Mutational study of a nanobody against Soj

The target was Soj, a bacterial sporulation initiation inhibitor protein.

Target sequence: MGKIIAITNQKGGVGKTTTSVNLSACVAEAGRRTLIIDIDPQGNATSGLGAADFRHTVYEVLLGSIGAEQAVVDTGFDGLKLIPSGIALAGAEIELVGLDEREGLLKAALSKLRDSFDYIFVDCPPSLGLLTLNALTAADSVLVPIQCEYYALEGVGQLMNTVKLVRRKLNPNLAVEGIVLTMFDARTNLGAQVVSEVRKHFPKEAFEAVIPRNVRLSEAPSYGIPIHRYDARCNGTAAYRALAAELIGRNEGKAR

Starting nanobody (VHH): QVQLQESGGGLVQAGGSLRLSCAASGRTSSIVLMGWFRQAPGKEREFVAAVIWFNGKTYYADSVKGRFTISRDNAKNTVFLQMNSLKPEDTAVYYCAGAEIAKGLTEPERYDYWGKGTQVTVSS

The two are predicted to dock like this:
Amino acid sequence: MGKIIAITNQKGGVGKTTTSVNLSACVAEAGRRTLIIDIDPQGNATSGLGAADFRHTVYEVLLGSIGAEQAVVDTGFDGLKLIPSGIALAGAEIELVGLDEREGLLKAALSKLRDSFDYIFVDCPPSLGLLTLNALTAADSVLVPIQCEYYALEGVGQLMNTVKLVRRKLNPNLAVEGIVLTMFDARTNLGAQVVSEVRKHFPKEAFEAVIPRNVRLSEAPSYGIPIHRYDARCNGTAAYRALAAELIGRNEGKAR
Amino acid sequence: QVQLQESGGGLVQAGGSLRLSCAASGRTSSIVLMGWFRQAPGKEREFVAAVIWFNGKTYYADSVKGRFTISRDNAKNTVFLQMNSLKPEDTAVYYCAGAEIAKGLTEPERYDYWGKGTQVTVSS
């Protein structure tokens, strides 16, 4: 069955959308049927994959006015499909708050779609609002990009509290997929210290793969192309391929 | 693999227009970038224009910006170059090119597939 992984952090600019786009693309590159759902009103995953001229978005899916399969579009990258974000989603949190089961709308919509994919990633907005709660309620696990900076451990603690709250109130089976350290600068002692401290305190949750600060990762979204098709040999591509392999190994290699 | 076939070249007077076409066939799903380059006699091959296949974003050399328009037809796997306000210095063999990665879109060595070229001659 397809695994639903929410990609979230309440702090903007930590590599959330970069990870959503490039991890999903590299999982697809590794031969897995992969869906990415852009539930962020900013639509950066949608534009980062070059999606245009789509008729339906995640907003109509949340409203229940269409089946989720009707919003699925091809990205043009083998194995990777997208449910795009759109302009209408910008006001959705206000419009959805009055609905029954308002945190469970995405979960209900994806129930049929899970059989069509091996992995489903949800790119969440950088807030703990109704859209993020929909993603966390639908998800089997959460993957959290954390920038390599002074406050990284505090950010992980905040994540764990959010997971506890959602687990108690909305999704008792929600697990932590892992923590991905991003924007690593090997030229600073701070970066290495942050990696060491996060691994020390969260040895099971921290991914071995670390995402470097990389100019190519910053450039690729303007082309609407994932990193591995933008620059196959850059450090960003190597890192996201390593992260994808580690994710697949964690989820598929346990069958001993 | 991918084959590229240009058409539409010819002789035109200065100020005139031509439309070049490039039809792609074969394993075209591997292409993320299509471009046009040109080579005048005695000069190096130079970038003219490019389009990102899936989203239609376009890029132009400064020398042709505002006069040339690159476009695509996804259904026919075809890229076009509309050349307006042609000048004698636009005289060259025009090559269609395709790439599996987008980095370095102005650099001919980054393109994986090339057409045979079509001659454009602009007379005064």

The site on Soj comprised helix and loop residues between R216 and A232, along with loops at G50 and T75 to D78. In the starting nanobody, CDR1 lay against Soj I225 and R229, CDR2 spanned the surface from G76 and F77 to S222 and Y223, and CDR3 ran along R229 to D231. Numbering is sequential along each chain and follows no antibody scheme.

Every structure and binding outcome here was computed, and nothing was measured. All mutations were in the nanobody, and each mutant was compared with the reference, the best design up to that point.

1. N55S and I101T changed an asparagine that touched Soj G50 and hydrogen-bonded to the Y223 backbone, and an isoleucine lying against R229. Predicted affinity increased greatly, and this mutant became the reference. S55 kept only the G50 contact, while T101 still met R229. A smaller, polar side chain may have suited that arginine better, but neither mutation was tested alone.

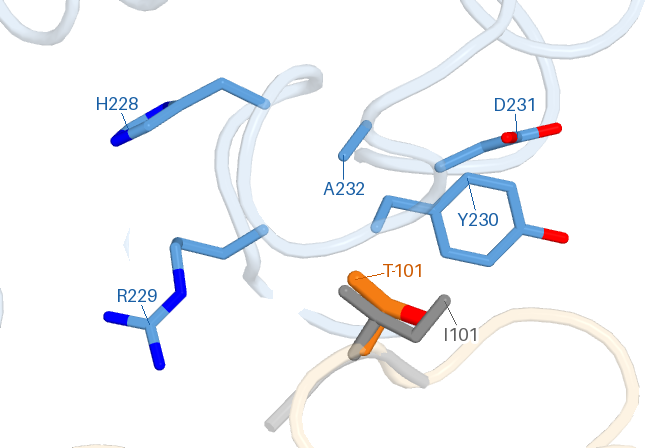
I101T beside Soj H228 to A232, with the old side chain gray, the new one orange and target residues blue. Only one of the repeated predictions is pictured each time, with dashes for its possible hydrogen bonds; the text counts only contacts that most of the models share.

2. F54Q replaced a ring touching Soj G76, and K103M a lysine against R216, Y230 and D231. The modelled interaction got stronger, so both were kept. Q54 reached F77 as well as G76, and M103 retained the lysine's neighbours and its backbone hydrogen bond with Y230. Removing a positive charge beside R216 plausibly contributed, though Q54 may also have.

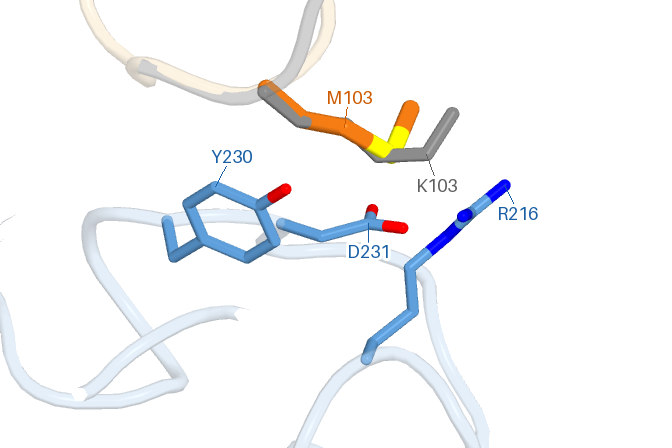
K103M with Soj R216, Y230 and D231.

3. Q54S shortened the side chain on Soj G76 and F77, and T101G removed the one against R229, Y230 and A232. The pair was predicted to be deleterious and was dropped. S54 touched only F77, G101 merely grazed the target, and nanobody E100 lost its backbone hydrogen bond to R229. Both replacements were probably too small to cover their patches.

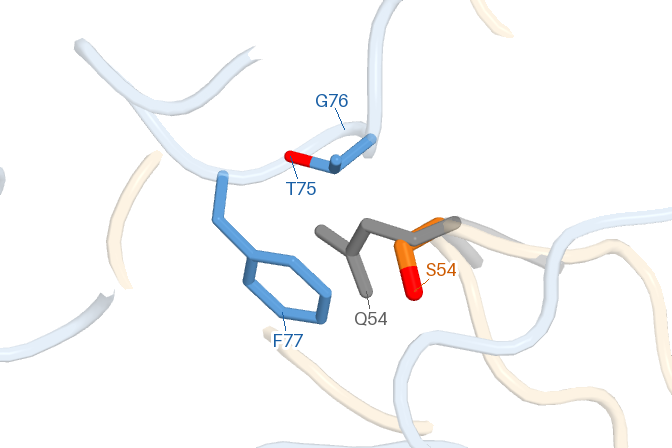
Q54S with Soj T75, G76 and F77.

4. S30L altered a residue whose backbone bonded to Soj R229, and M103V one that met R216, Y230 and D231. Predicted affinity was essentially unchanged, and the reference stood. Both positions kept their contacts, while nanobody R110 came near Soj R216. The hydrogen bonds at both positions used the backbone, which may explain the tolerance.

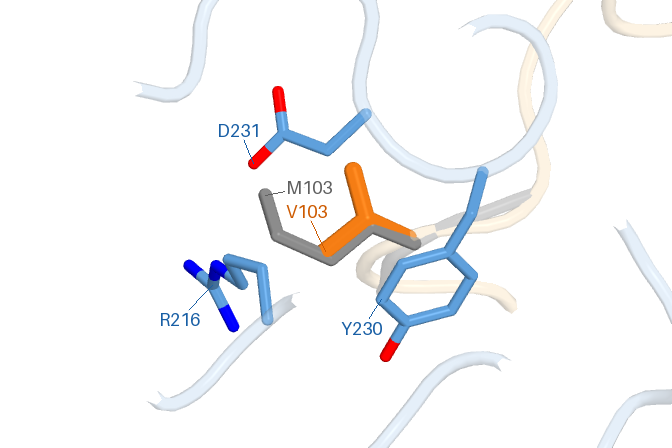
M103V with Soj R216, Y230 and D231.

5. T28I changed a residue without lasting target contact, and S55N restored asparagine where serine touched Soj G50. Together they were expected to help, and both were carried forward. I28 also made no lasting contact, but N55 hydrogen-bonded to the Y223 and G224 backbones, and nanobody I52 and K57 settled against Y223. This made N55 the likelier contributor, although it was not isolated.

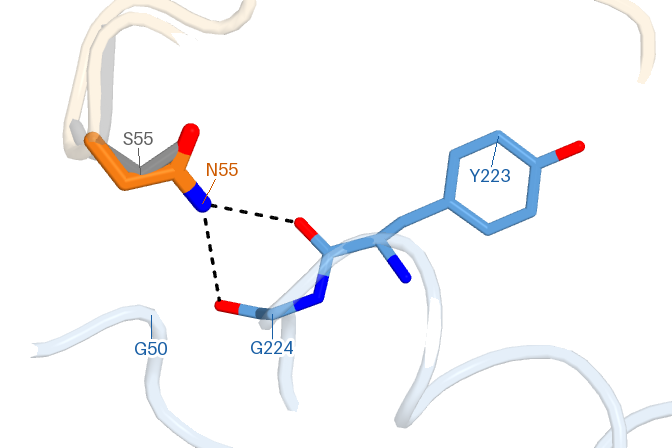
S55N with Soj G50, Y223 and G224.

6. T101L and M103P replaced the threonine against Soj R229 and Y230 and the methionine whose backbone paired with Y230. The modelled interaction got much weaker, and neither was kept. The nanobody could not be placed reliably, leaving no contacts to interpret. Proline lacks an amide hydrogen and might have disrupted the pairing, though leucine could also have fitted poorly.

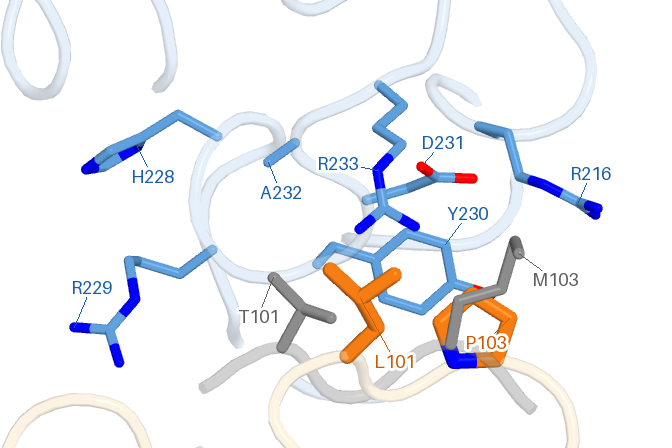
T101L and M103P with Soj R216 and H228 to R233.

7. E100Q neutralized a residue whose backbone bonded to Soj R229, while L105P replaced a leucine resting on Y223. Predicted affinity decreased sharply, so the reference stayed. Q100 kept its bond, but P105 scarcely reached Y223, and nanobody K57 lost contact with it. Poorer coverage of that tyrosine was a likely cause, though the charge change may have mattered too.

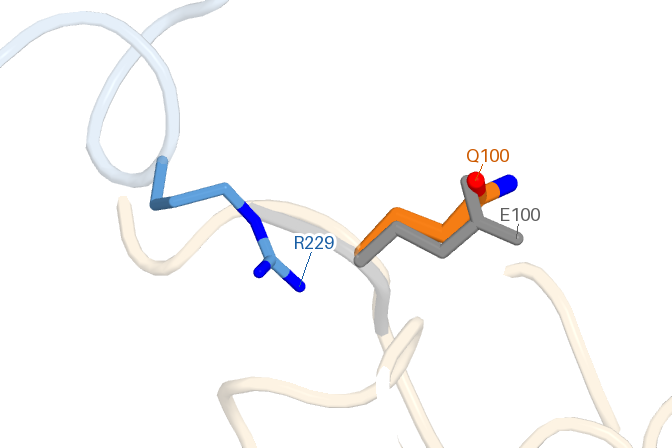
E100Q beside Soj R229.

8. V32T, T101N and M103V changed a valine on Soj R229, a threonine on R229 and Y230, and a methionine on R216, Y230 and D231. The combination was predicted to be beneficial and became the reference. T32 hydrogen-bonded to R229 and touched I225, while N101 lay along R229 to A232 and bonded to the R229 and A232 backbones. The backbones of nanobody S29 and I31 engaged R229 as that of E100 let go. V103 kept the methionine's contacts, as in mutant 4, so the new polar network seemed the likelier explanation.

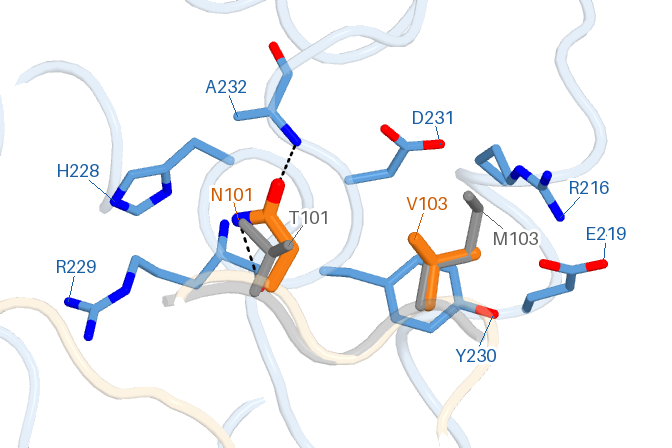
T101N and M103V with Soj R216, E219 and H228 to A232.

9. S29R, Q54R and Y59W altered residues that met Soj R229, the G76 and F77 loop, and Y223, respectively. They were expected to hurt badly and were discarded. Nanobody R29 and W59 kept their partners, but I52 lost Y223. R54 bonded to the G76 backbone, left F77 and brought its charge near Soj R229, suggesting repulsion as one cause.

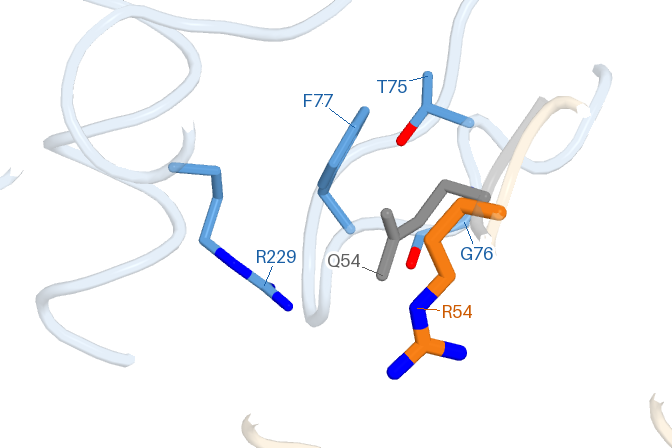
Q54R with Soj T75, G76, F77 and R229.

10. T32Q lengthened the residue that bonded to Soj R229 and touched I225, and I52Y enlarged the one against Y223 and I225. A large decrease in predicted affinity ruled the pair out. No dependable binding arrangement emerged. Since both positions faced I225, the added bulk may have crowded it.

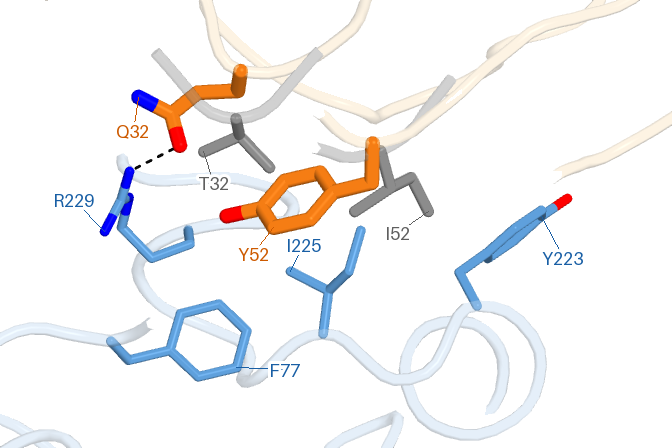
I52Y and T32Q with Soj F77, Y223, I225 and R229.

11. Q54P and V103A replaced the glutamine on Soj G76 and F77 and the valine on R216, Y230 and D231. The modelled interaction got weaker, and the reference was retained. P54 kept the loop contacts, and A103 still paired with the Y230 backbone but no longer reached R216. Either that gap or a stiffer CDR2 could have been responsible.

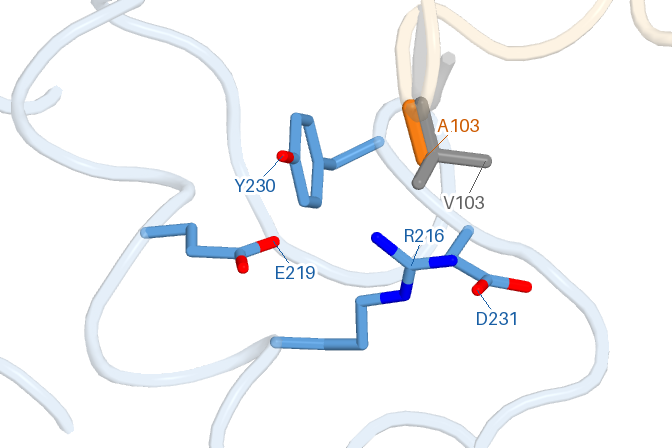
V103A with Soj R216, E219, Y230 and D231.

12. Q54T changed the residue on Soj G76 and F77, and N101Y the one bonded to the R229 and A232 backbones. Predicted affinity decreased, and neither was adopted. T54 held the same contacts, whereas Y101 touched R229 and A232 without hydrogen bonds and lost Y230 and D231. The ring probably could not substitute for the compact amide.

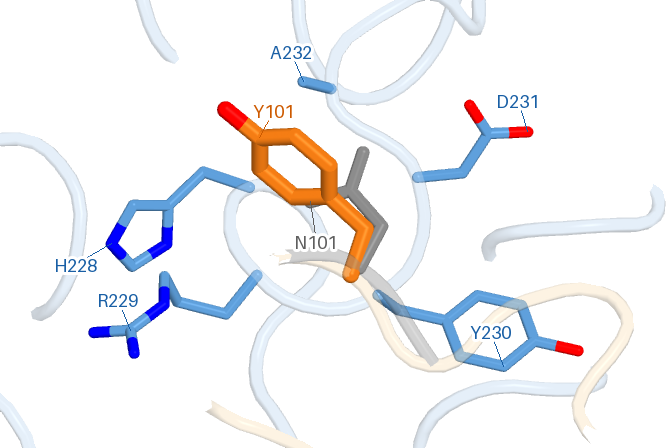
N101Y beside Soj H228 to A232.

13. Y59S removed a ring lying against Soj Y223, and A102S added a hydroxyl where the backbone paired with R229 and Y230. This mutant was expected to hurt binding and was set aside. S102 preserved the pairing, while S59 had no persistent contact, making the missing ring the more likely cause.

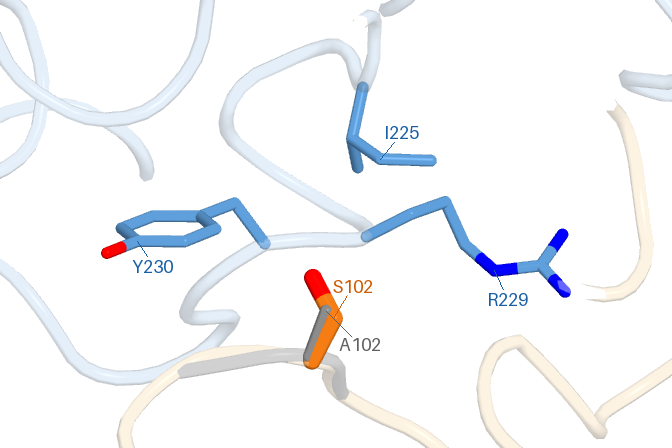
A102S with Soj I225, R229 and Y230.

14. S30D, Q54Y and L105Q changed residues that brushed Soj R229, met G76 and F77, and rested on Y223, respectively. The set was predicted to be strongly deleterious and was not kept. Y54 gained a hydrogen bond to R229 and Q105 to Y223, but nanobody T32 lost I225 and I52 lost Y223. The new polar bonds apparently did not offset the lost nonpolar contact.

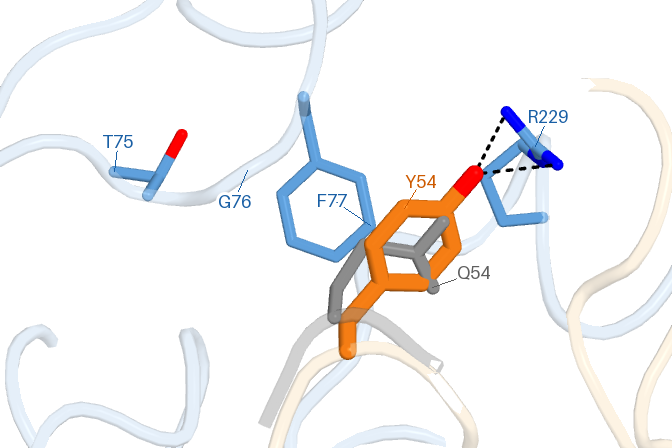
Q54Y with Soj T75, G76, F77 and R229.

15. S30N, Q54Y and N101D replaced the serine grazing Soj R229, the glutamine on G76 and F77, and the asparagine along R229 to A232. The modelled interaction got far weaker, leaving the reference in place. N30 and Y54 bonded to R229, but nanobody D101 and I31 lost their bonds to it. D101 also put a negative charge beside Soj D231, a plausible source of repulsion, although Y54 may have shared the blame.

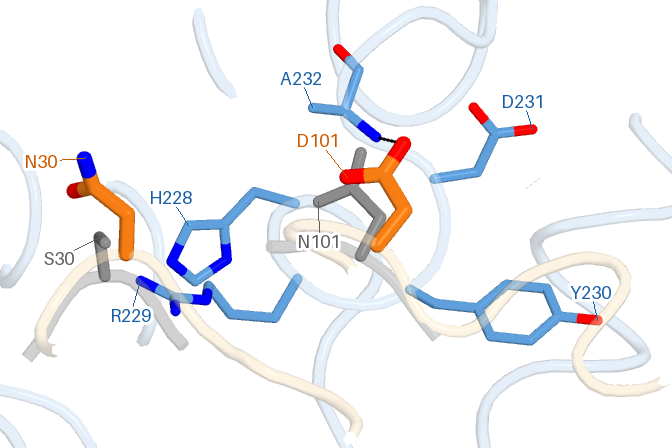
N101D and S30N beside Soj H228 to A232.

16. S29F and T32I altered residues that hydrogen-bonded to Soj R229, through backbone and side chain respectively. Predicted affinity decreased, and both were dropped. I32 touched F77, I225 and R229 but had no hydroxyl to offer, F29 only skimmed R229, and nanobody I31 lost its backbone bond. Loosening this polar network probably outweighed the added nonpolar contact.

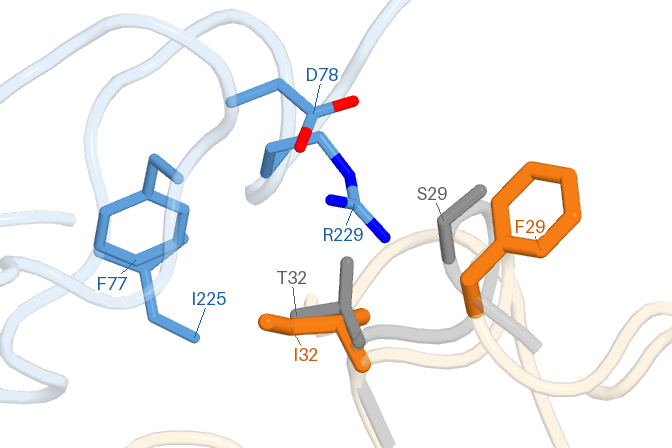
T32I and S29F with Soj F77, D78, I225 and R229.

17. T32G removed the side chain meeting Soj I225 and R229, and A102W put a large ring where the backbone paired with R229 and Y230. The mutations were expected to hurt severely and were rejected. The complex was too uncertain to show contacts. Tryptophan may have obstructed the close backbone approach, and glycine may have loosened CDR1.

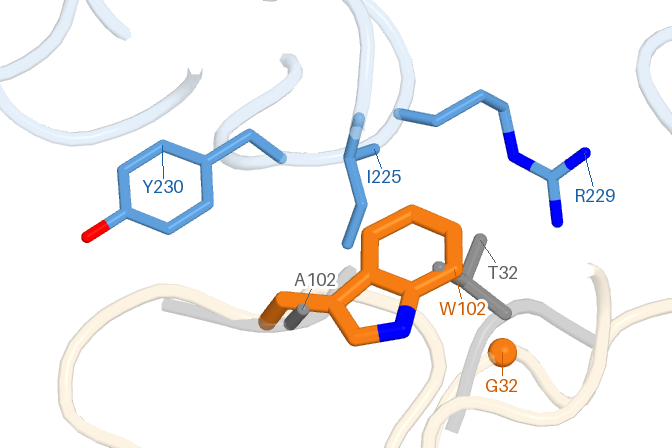
A102W and T32G with Soj I225, R229 and Y230.

The best design was mutant 8, which differed from the start by T28I, V32T, F54Q, I101N and K103V. Its interface was confidently modelled, and its predicted affinity was much higher than the starting nanobody's.

Final nanobody: QVQLQESGGGLVQAGGSLRLSCAASGRISSITLMGWFRQAPGKEREFVAAVIWQNGKTYYADSVKGRFTISRDNAKNTVFLQMNSLKPEDTAVYYCAGAENAVGLTEPERYDYWGKGTQVTVSS

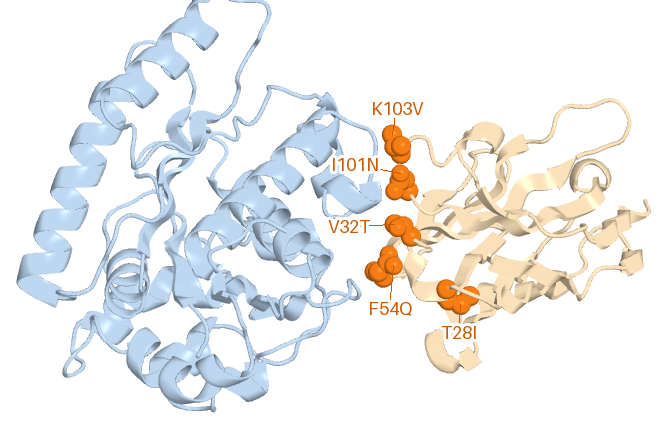
The final complex, with Soj pale blue, the nanobody pale orange and side chains that differ from the start as orange spheres.

Because mutations came in groups, preferences at single positions remained inferences. Around Soj R229 to A232, the predictions favored compact, uncharged hydrogen-bonding side chains at nanobody T32 and N101, supported by backbone bonds from S29, I31, A102 and V103. Position 103 suited valine or methionine, both uncharged and large enough to reach Soj R216. Around Soj Y223, they favored nonpolar or aromatic cover from nanobody I52, Y59 and L105, with N55 and K57 bonding to the nearby target backbone. Glutamine at 54 suited the loop at Soj G76 and F77. The predictions disfavored mutants with like charges beside Soj R229 or D231, proline at 54, 103 or 105, added bulk at 32, 52, 101 or 102, or side chains trimmed until they lost contact.